# Reading a nanobody interface on an SseB N-terminal domain protein

A lone tryptophan, set in a helix, is the landmark of this site on an SseB protein N-terminal domain-containing protein from Propionibacteriaceae. The rest of the site mixes hydrophobic and polar strand residues with helical tyrosines and several loops.

The target sequence, which may be one domain of the protein: MPAPLSPIGGDMGDADPRVRAALAACLTNDPDAYRRSYLAAVSTLCAGARLFMPVMTDAEGEIGAVKLTNEQGSTALLAFTGIDSLTAWDSRARPVPGRLPELAATVTEVGADALLLDVAGPAPLVIGSDVLKPIEGGRRLVKLDDGWGWACSRDLA

The starting binder, a nanobody: EVQLVESGGGTVQPGGSLRLSCEVSGTGIIVLRMGWDRQAPGKQRELVATILINGRTEYADSVKGRFAISRDKDKNTVYLEMNNLKPEDTAVYYCDVVSVDLETPRRLRSWGQGTQVTVSS

The predicted pose of the binder on its target:
């Protein structure tokens, strides 16, 4: 299991600039450019990016992860690349650090269909189950000479 | 796919008021941000006002206190109330929407065709 990020280790909650650049590259309506940038962003996130899941108390006093639901009943779990993007969404949310495999497992656990990063900006990205399921299973997306592939992300002792 | 229906533009004298609206529709989308850009002749397009999914609003300095953006909670419709209009507000106003499609999945940014606002003395 990967070790959680330590607040005493100097983690100020800043977003990784490489992650932010990768998400910004997905801000295109060109389908071919979007696909390349999307896969590159997933690969960058798989390389150990620390994200934040918002935890909030609802009106009934229940503590839980935050989801958004469209009119068709499909849901997205919310997460954030940094404290700044989480605070822009809702400063009352408690940030819970995690990496992409842990968030992918949470998507499954809460019955969501997707992961939505940085819903209030700067560059929102939605990640679908076709990518999240291999990541939950311990794979990471890696660049190959002729495309993309899945590699095992575990380091065994 | 996302569809935008804009209305409310026109010509008004200085000091007058107009209300723009933009109805956003699409299957399986969540609208994250709605707002308005404008472009005057010979000028760069500028952001005028936005409203985020959480209700937070932002305004360009040039319109603060005169323009008010709002949304219908039951639909994806955004309104821009423009009061105390000045000749420098003359521009084409574009509805500007950011959404996500959970099925594809994909993030989309969509602009309307634009509506002319003319403030003439």
């Amino acid at each position: 299991m990967p070790a959680p990020l330590s607040p005493i280790g100097g983690d100020m909650g800043d977003a990784d600039p490489r992650v932010r650049a990768a998400l910004a590259a997905c801000l295109t309506n060109d389908p071919d450019a979007y696909r390349r940038s999307y896969l590159a962003a997933v690969s960058t996130l798989c390389a150990g990016a620390r994200l934040f899941m918002p935890v909030m108390t609802d009106a009934e006093g229940e503590i839980g992860a935050v989801k958004l639901t469209n009119e068709q009943g499909s849901t997205a779990l919310l997460a954030f690349t940094g404290i700044d993007s989480l605070t822009a969404w809702d400063s009352r949310a408690r940030p819970v650090p995690g990496r992409l495999p842990e968030l992918a497992a949470t998507v499954t656990e809460v019955g969501a269909d997707a992961l939505l990063l940085d819903v209030a900006g700067p560059a929102p990205l939605v990640i679908g189950s076709d990518v999240l399921k291999p990541i939950e299973g311990g794979r990471r997306l890696v660049k190959l000479d002729d495309g993309w592939g899945w590699a095992c992300s575990r380091d065994l002792a | 796919e996302v569809q935008l229906v804009e209305s409310g533009g026109g010509t008004v004298q200085p000091g007058g008021s107009l209300r723009l609206s933009c109805e956003v529709s699409g299957t399986g989308i969540i609208v994250l941000r709605m707002g308005w850009d404008r472009q005057a002749p010979g000028k760069q397009r500028e952001l005028v006002a936005t409203i985020l999914i959480n209700g937070r609003t932002e305004y360009a300095d040039s319109v603060k206190g005169r323009f008010a953006i709002s949304r219908d909670k039951d639909k994806n419709t955004v309104y821009l109330e423009m009061n105390n209009l000045k000749p420098e507000d003359t521009a084409v106003y574009y509805c500007d929407v950011v959404s996500v499609d959970l099925e594809t999945p994909r993030r989309l940014r969509s602009w309307g065709q634009g509506t002319q606002v003319t403030v003439s003395s």

Numbering runs sequentially along each chain and follows no antibody scheme. Every structure here is computed, and each outcome describes how binding is predicted to change, with nothing measured at the bench. Each variant is compared with the parent sequence, meaning the best design so far.

At the start, all three of the nanobody's binding loops reach the target. CDR1 meets target L68, N70 and a hydrophobic patch around L116 and P124. CDR2 rests against the tryptophan, W89, and CDR3 stretches from target S74 across V126 to N29 and Y34.

## CDR3 and the two ends of its footprint

What happens when R106H puts a histidine into CDR3? The variant ranks far worse. In the parent sequence, binder R106 hydrogen-bonds to the backbone of target N29 and lies against N29 and Y34. Histidine is shorter and mostly uncharged, so it may be unable to do both jobs, though the variant has no reliable predicted pose in which to check.

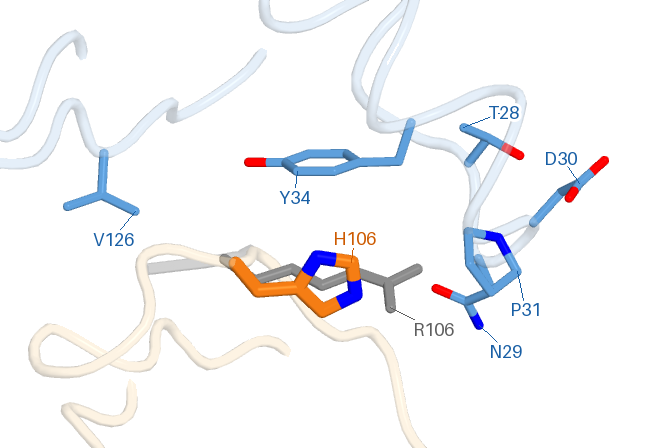
R106H is shown near target N29, P31 and Y34, with the old side chain in gray, the new one in orange and the target's residues in blue. Dashes in these pictures mark polar contacts in a single prediction; only those that persist from model to model count as bonds in the text.

How does CDR3 take two aromatic rings, L102Y and L108F? This pair also ranks far worse, and its placement on the target is uncertain. Binder L102 had rested on the target strand at S74, T75 and A76, while L108 only grazed target N29. Crowding at the strand is plausible, but the two edits cannot be judged separately.

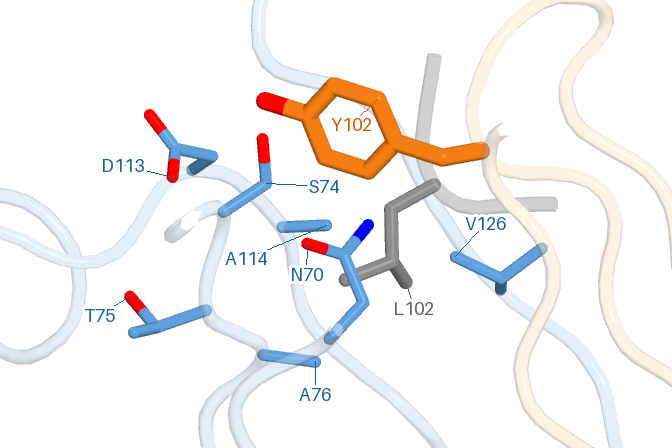
L102Y, with the variant laid onto the earlier design's pose, is shown beside target S74, T75 and A76.

## Beside target N70 and N29

Does trimming one carbon from CDR1, with I29V, make a difference? It does: the design ranks worse. Binder I29 hardly reaches target N70, and the valine version yields no dependable pose. So faint a contact does not explain the result, although isoleucine might help support the loop.

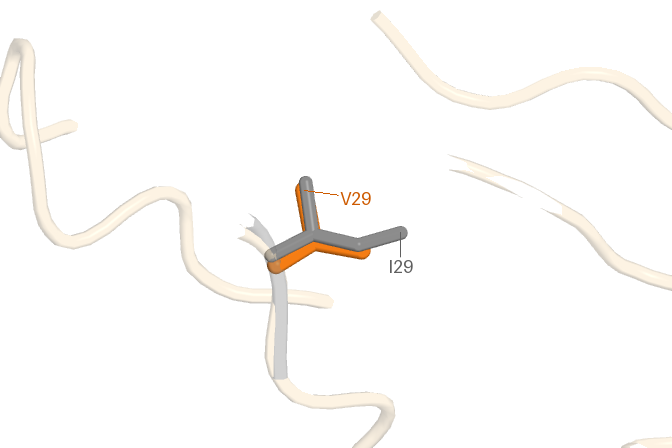
I29V is shown with no target residue close enough to be drawn.

And if R109Y trades a charge for a ring in CDR3? The variant ranks better and becomes the parent sequence. Both arginine and tyrosine hydrogen-bond to target N29 through their own backbone, so the contacts leave the improvement unexplained.

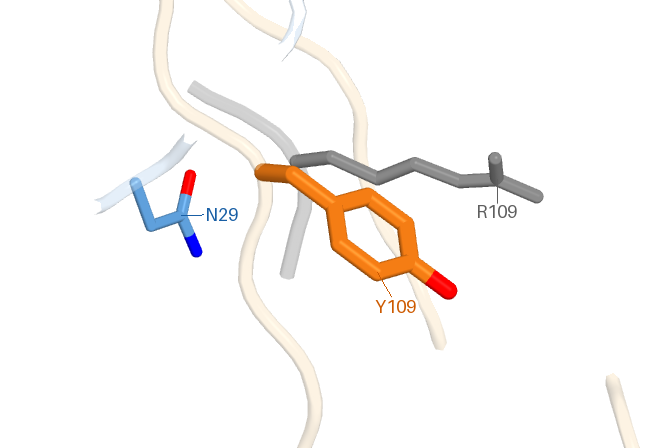
R109Y is shown next to target N29.

## The patch around P124 and the loop after N70

What comes of editing all three loops, with L32N in CDR1, L52I in CDR2 and Y109V in CDR3? Together they rank worse, so Y109 stays. Binder L32 had covered target V119 and P124; asparagine keeps the P124 contact and hydrogen-bonds to the V119 backbone. Position 52 skims target A120 either way, while V109 gives up the bond to target N29 and leans on L27.

Elsewhere, binder V98 gains contact with target P124, and binder E103 with target N70 and Q72. Placing a polar amide on a hydrophobic patch may cost more than these additions repay, but no one edit can be blamed.

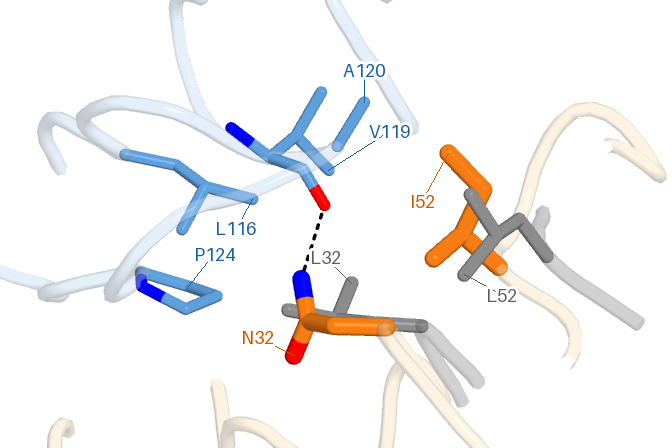
L32N and L52I are shown among target L116, V119, A120 and P124.

What if G28N gives a CDR1 glycine a side chain? The result ranks far worse. The backbone of binder G28 hydrogen-bonds to target N70, and with asparagine there the complex cannot be modelled with confidence. Glycine allows close approaches and unusual backbone angles, either of which may matter here.

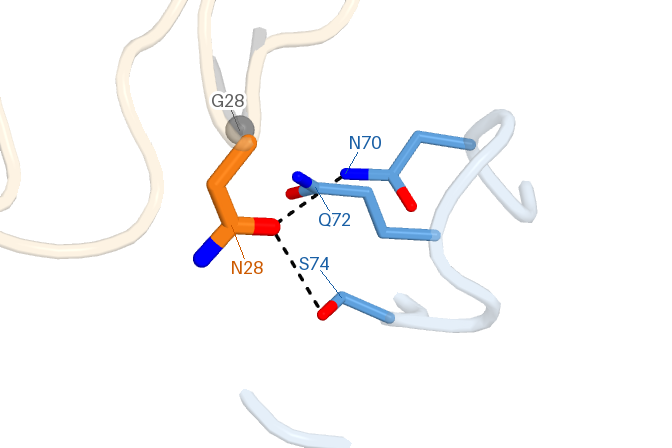
G28N is shown with target N70, Q72 and S74.

## The V126 strand and the polar edge

How do D101N, P105V and Y109R fare together in CDR3? They rank better, and all three pass into the parent sequence, restoring the original arginine at 109. Binder P105 had touched target V126 and G128; valine keeps both and adds Y38 and I127. Position 101 still only brushes target V126, and 109 keeps its backbone bond to target N29. Binder E103 also gains a hydrogen bond to target N70, and binder L108 settles against N29.

A branched hydrophobic side chain fitting between strand and helix is an appealing explanation, but P105V is not tested alone.

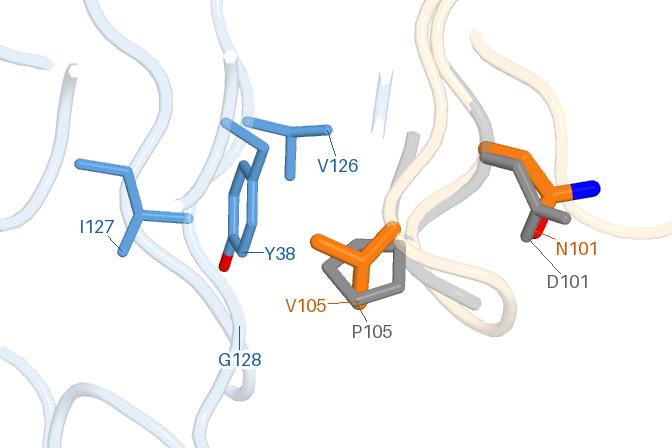
P105V and D101N are shown by target Y38, V126, I127 and G128.

Where does G28N land on this new parent sequence? It ranks worse, this time with a pose to inspect. The glycine's backbone bond to target N70 gives way to side-chain bonds with N70 and S74 and a backbone bond with Q72. Binder V105 and R106 also gain contacts with target Y34 and P31, respectively.

However, binder T27 loses its contact with target Q72, and binder I30 and E103 lose theirs with N70. The asparagine appears to make its bonds at its neighbors' expense.

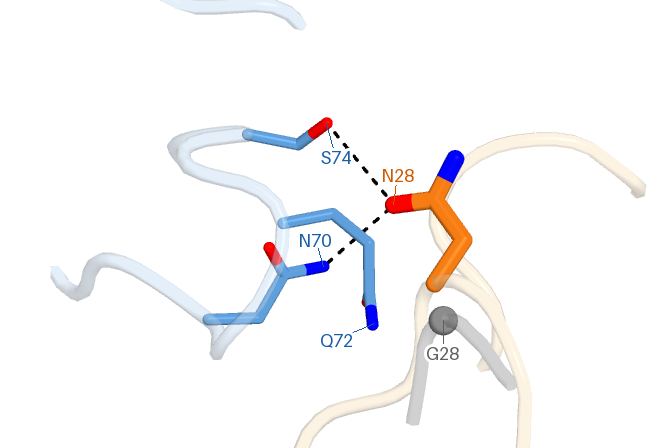
G28N is shown beside target N70, Q72 and S74.

## The helices at A88 and Y34

What follows from pairing R56K in CDR2 with L108W in CDR3? The pair ranks worse and is dropped. Lysine hydrogen-bonds to the backbone of target A88, which arginine had scarcely reached, and tryptophan lies against target N29 just as leucine did. Meanwhile, binder V100 loses contact with target L116. That lost hydrophobic packing may outweigh the new bond, though either edit could be its cause.

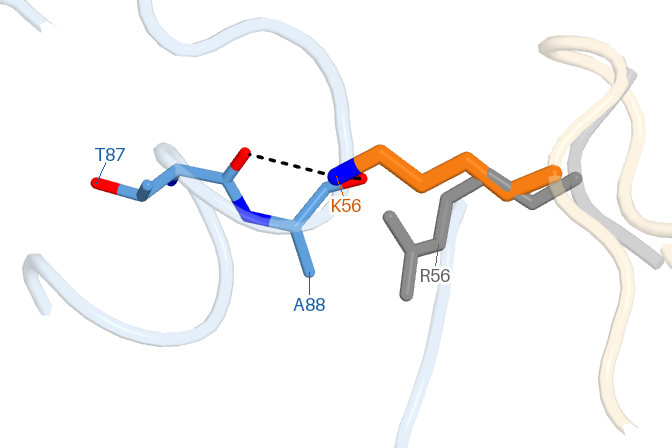
R56K is shown near target T87 and A88.

Do E103D and R107K, two CDR3 edits that preserve charge, change anything? Yes, the variant ranks better, and both are carried forward. Binder D103 holds the same hydrogen bonds to target N70 and S74 as glutamate did. Binder R107 had simply rested on target L27, whereas lysine bonds to the backbones of L23, C26 and P124. It also nestles against target C26, L27, Y34 and P124, and its own backbone bonds to Y34.

Binder I53 gains contact with target V119, while binder R106 loses its bond to target N29 and L108 its packing there. Lysine's compact ammonium group seems well suited to a cluster of backbone carbonyls, although the shorter acid may share the credit.

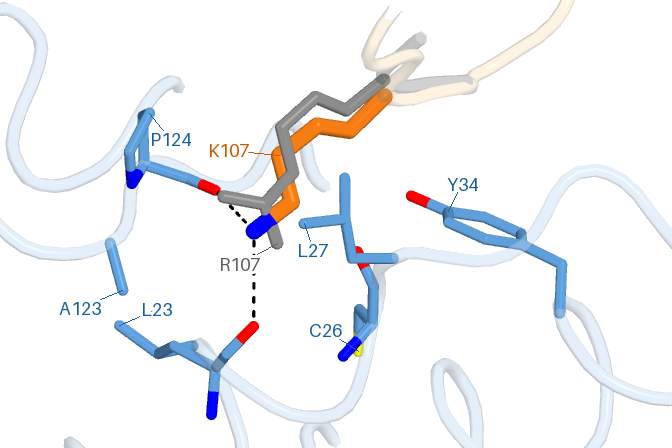
R107K is shown among target L23, C26, L27, Y34 and P124.

## The hydrophobic surface around L116

How is an acid received in CDR1, through L32E? It ranks far worse. Binder L32 sits against target P124 in the parent sequence, and no trustworthy pose emerges with glutamate. Stripping water from a charge beside nonpolar residues is costly, and a preference for hydrophobicity here would also fit the earlier variant containing L32N.

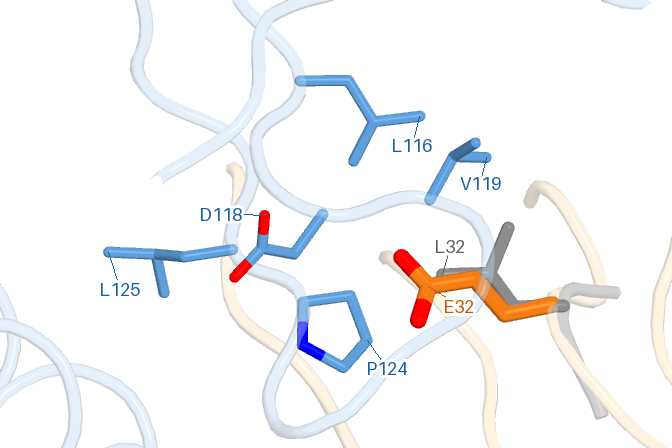
L32E, with the variant laid onto the earlier design's pose, is shown near target L116, V119 and P124.

What about I30L in CDR1, combined with V100L and R106E in CDR3? This combination ranks far worse and cannot be placed reliably. In the parent sequence, binder I30 touches target N70, and binder V100 covers target L116 and V126. Binder R106 lies on target Y34 and now bonds to the backbone of target T28. Glutamate cannot donate that bond, and the leucines change the shape of the packing, so there are several possible causes.

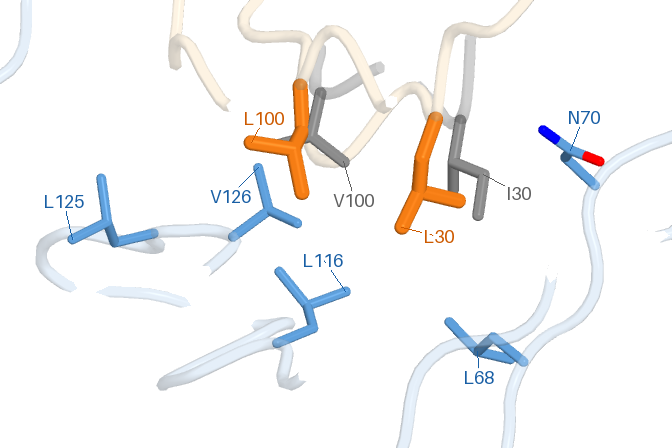
I30L and V100L, with the variant laid onto the earlier design's pose, are shown by target L68, N70, L116 and V126.

## The target loops at Q72, G128 and L27

What do two aliphatic edits do, G28L in CDR1 and R109I in CDR3? They leave the design ranking far worse. Leucine touches target Q72, but the glycine's backbone bond to N70 is gone. Isoleucine keeps the arginine's contact with target L27 and adds a backbone bond to N29, while binder K107 loses its hold on target L23 and L27. The outcome agrees with a preference for glycine at 28, though R109I may contribute.

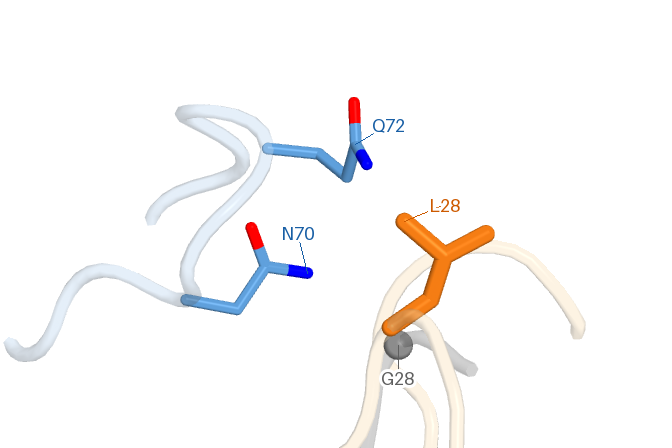
G28L is shown with target N70 and Q72.

How does a larger side chain fare in CDR3, with V105Y alone? Tyrosine ranks far worse than valine. It retains target V126 and G128, reaches D130 and hydrogen-bonds to S129, and binder L108 regains target N29. Yet the contacts with target Y38 and I127 disappear. The ring is probably too large for the space valine occupies and turns toward the polar residues beyond it.

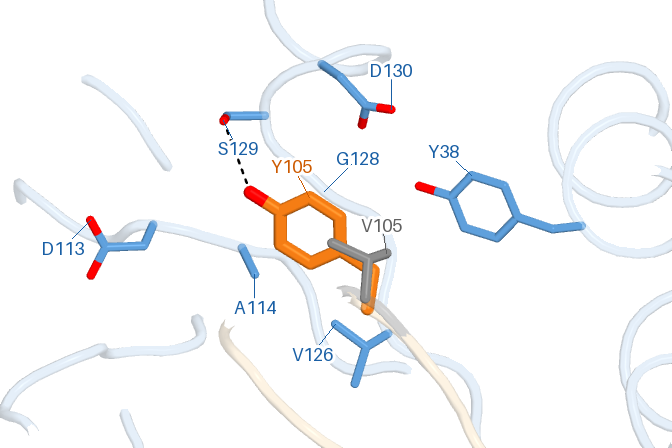
V105Y is shown near target Y38, V126, G128, S129 and D130.

And if D103E and K107R restore two earlier CDR3 residues while V105G removes a side chain? The variant ranks far worse, and the parent sequence stands. Binder E103 only grazes target S74, where aspartate had bonded to N70 and S74. G105 makes a backbone bond to target Y34 but loses valine's packing, and R107 reduces the lysine's network to a contact with target L27.

Binder V100 also leaves target L116, while binder G28 gains a backbone bond to target Q72. The losses run along CDR3 and cannot be assigned to a single edit.

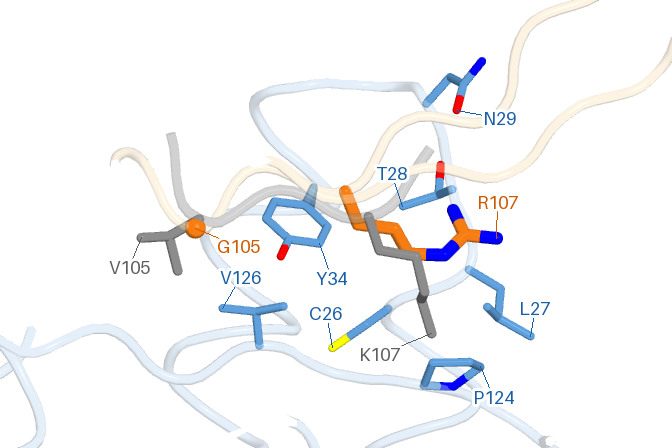
K107R and V105G are shown among target C26, L27, Y34, P124 and V126.

## The whole interface

The best design overall carries D101N, E103D, P105V and R107K. It ranks far better than the start, and its interface is predicted with confidence.

Its sequence: EVQLVESGGGTVQPGGSLRLSCEVSGTGIIVLRMGWDRQAPGKQRELVATILINGRTEYADSVKGRFAISRDKDKNTVYLEMNNLKPEDTAVYYCDVVSVNLDTVRKLRSWGQGTQVTVSS

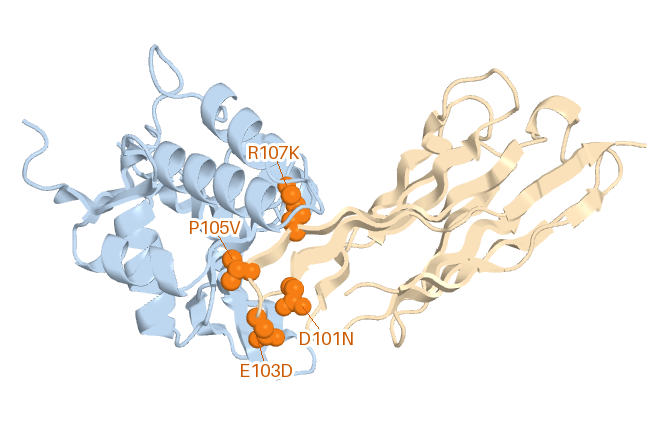
The whole final complex is shown with the target in pale blue, the binder in pale orange and the side chains that differ from the start as orange spheres.

The predictions favor a CDR3 with closely fitted side chains: a compact hydrophobic residue at 105 against target Y38 and I127, a lysine at 107 reaching the target backbone at L23, C26 and P124, and a short acid at 103 beside target N70 and S74. These arrive in combined edits, so their individual shares are uncertain. Around them, aliphatic V100 and L102 cover the target's strands, and arginine at 106 lies on target Y34.

In CDR1, the predictions favor glycine at 28, isoleucine over valine at 29 and a hydrophobic residue at 32. In CDR2, N54 contacts target W89 and bonds to the backbone there in both the first and final models, but no variant tests it.

The modelled results argue against a side chain at binder position 28, an acid at 32, a bulky ring at 105 and histidine at 106. They also discourage adding hydrogen bonds at the price of existing packing, since the variants that make that trade at 28 and 105 rank worse.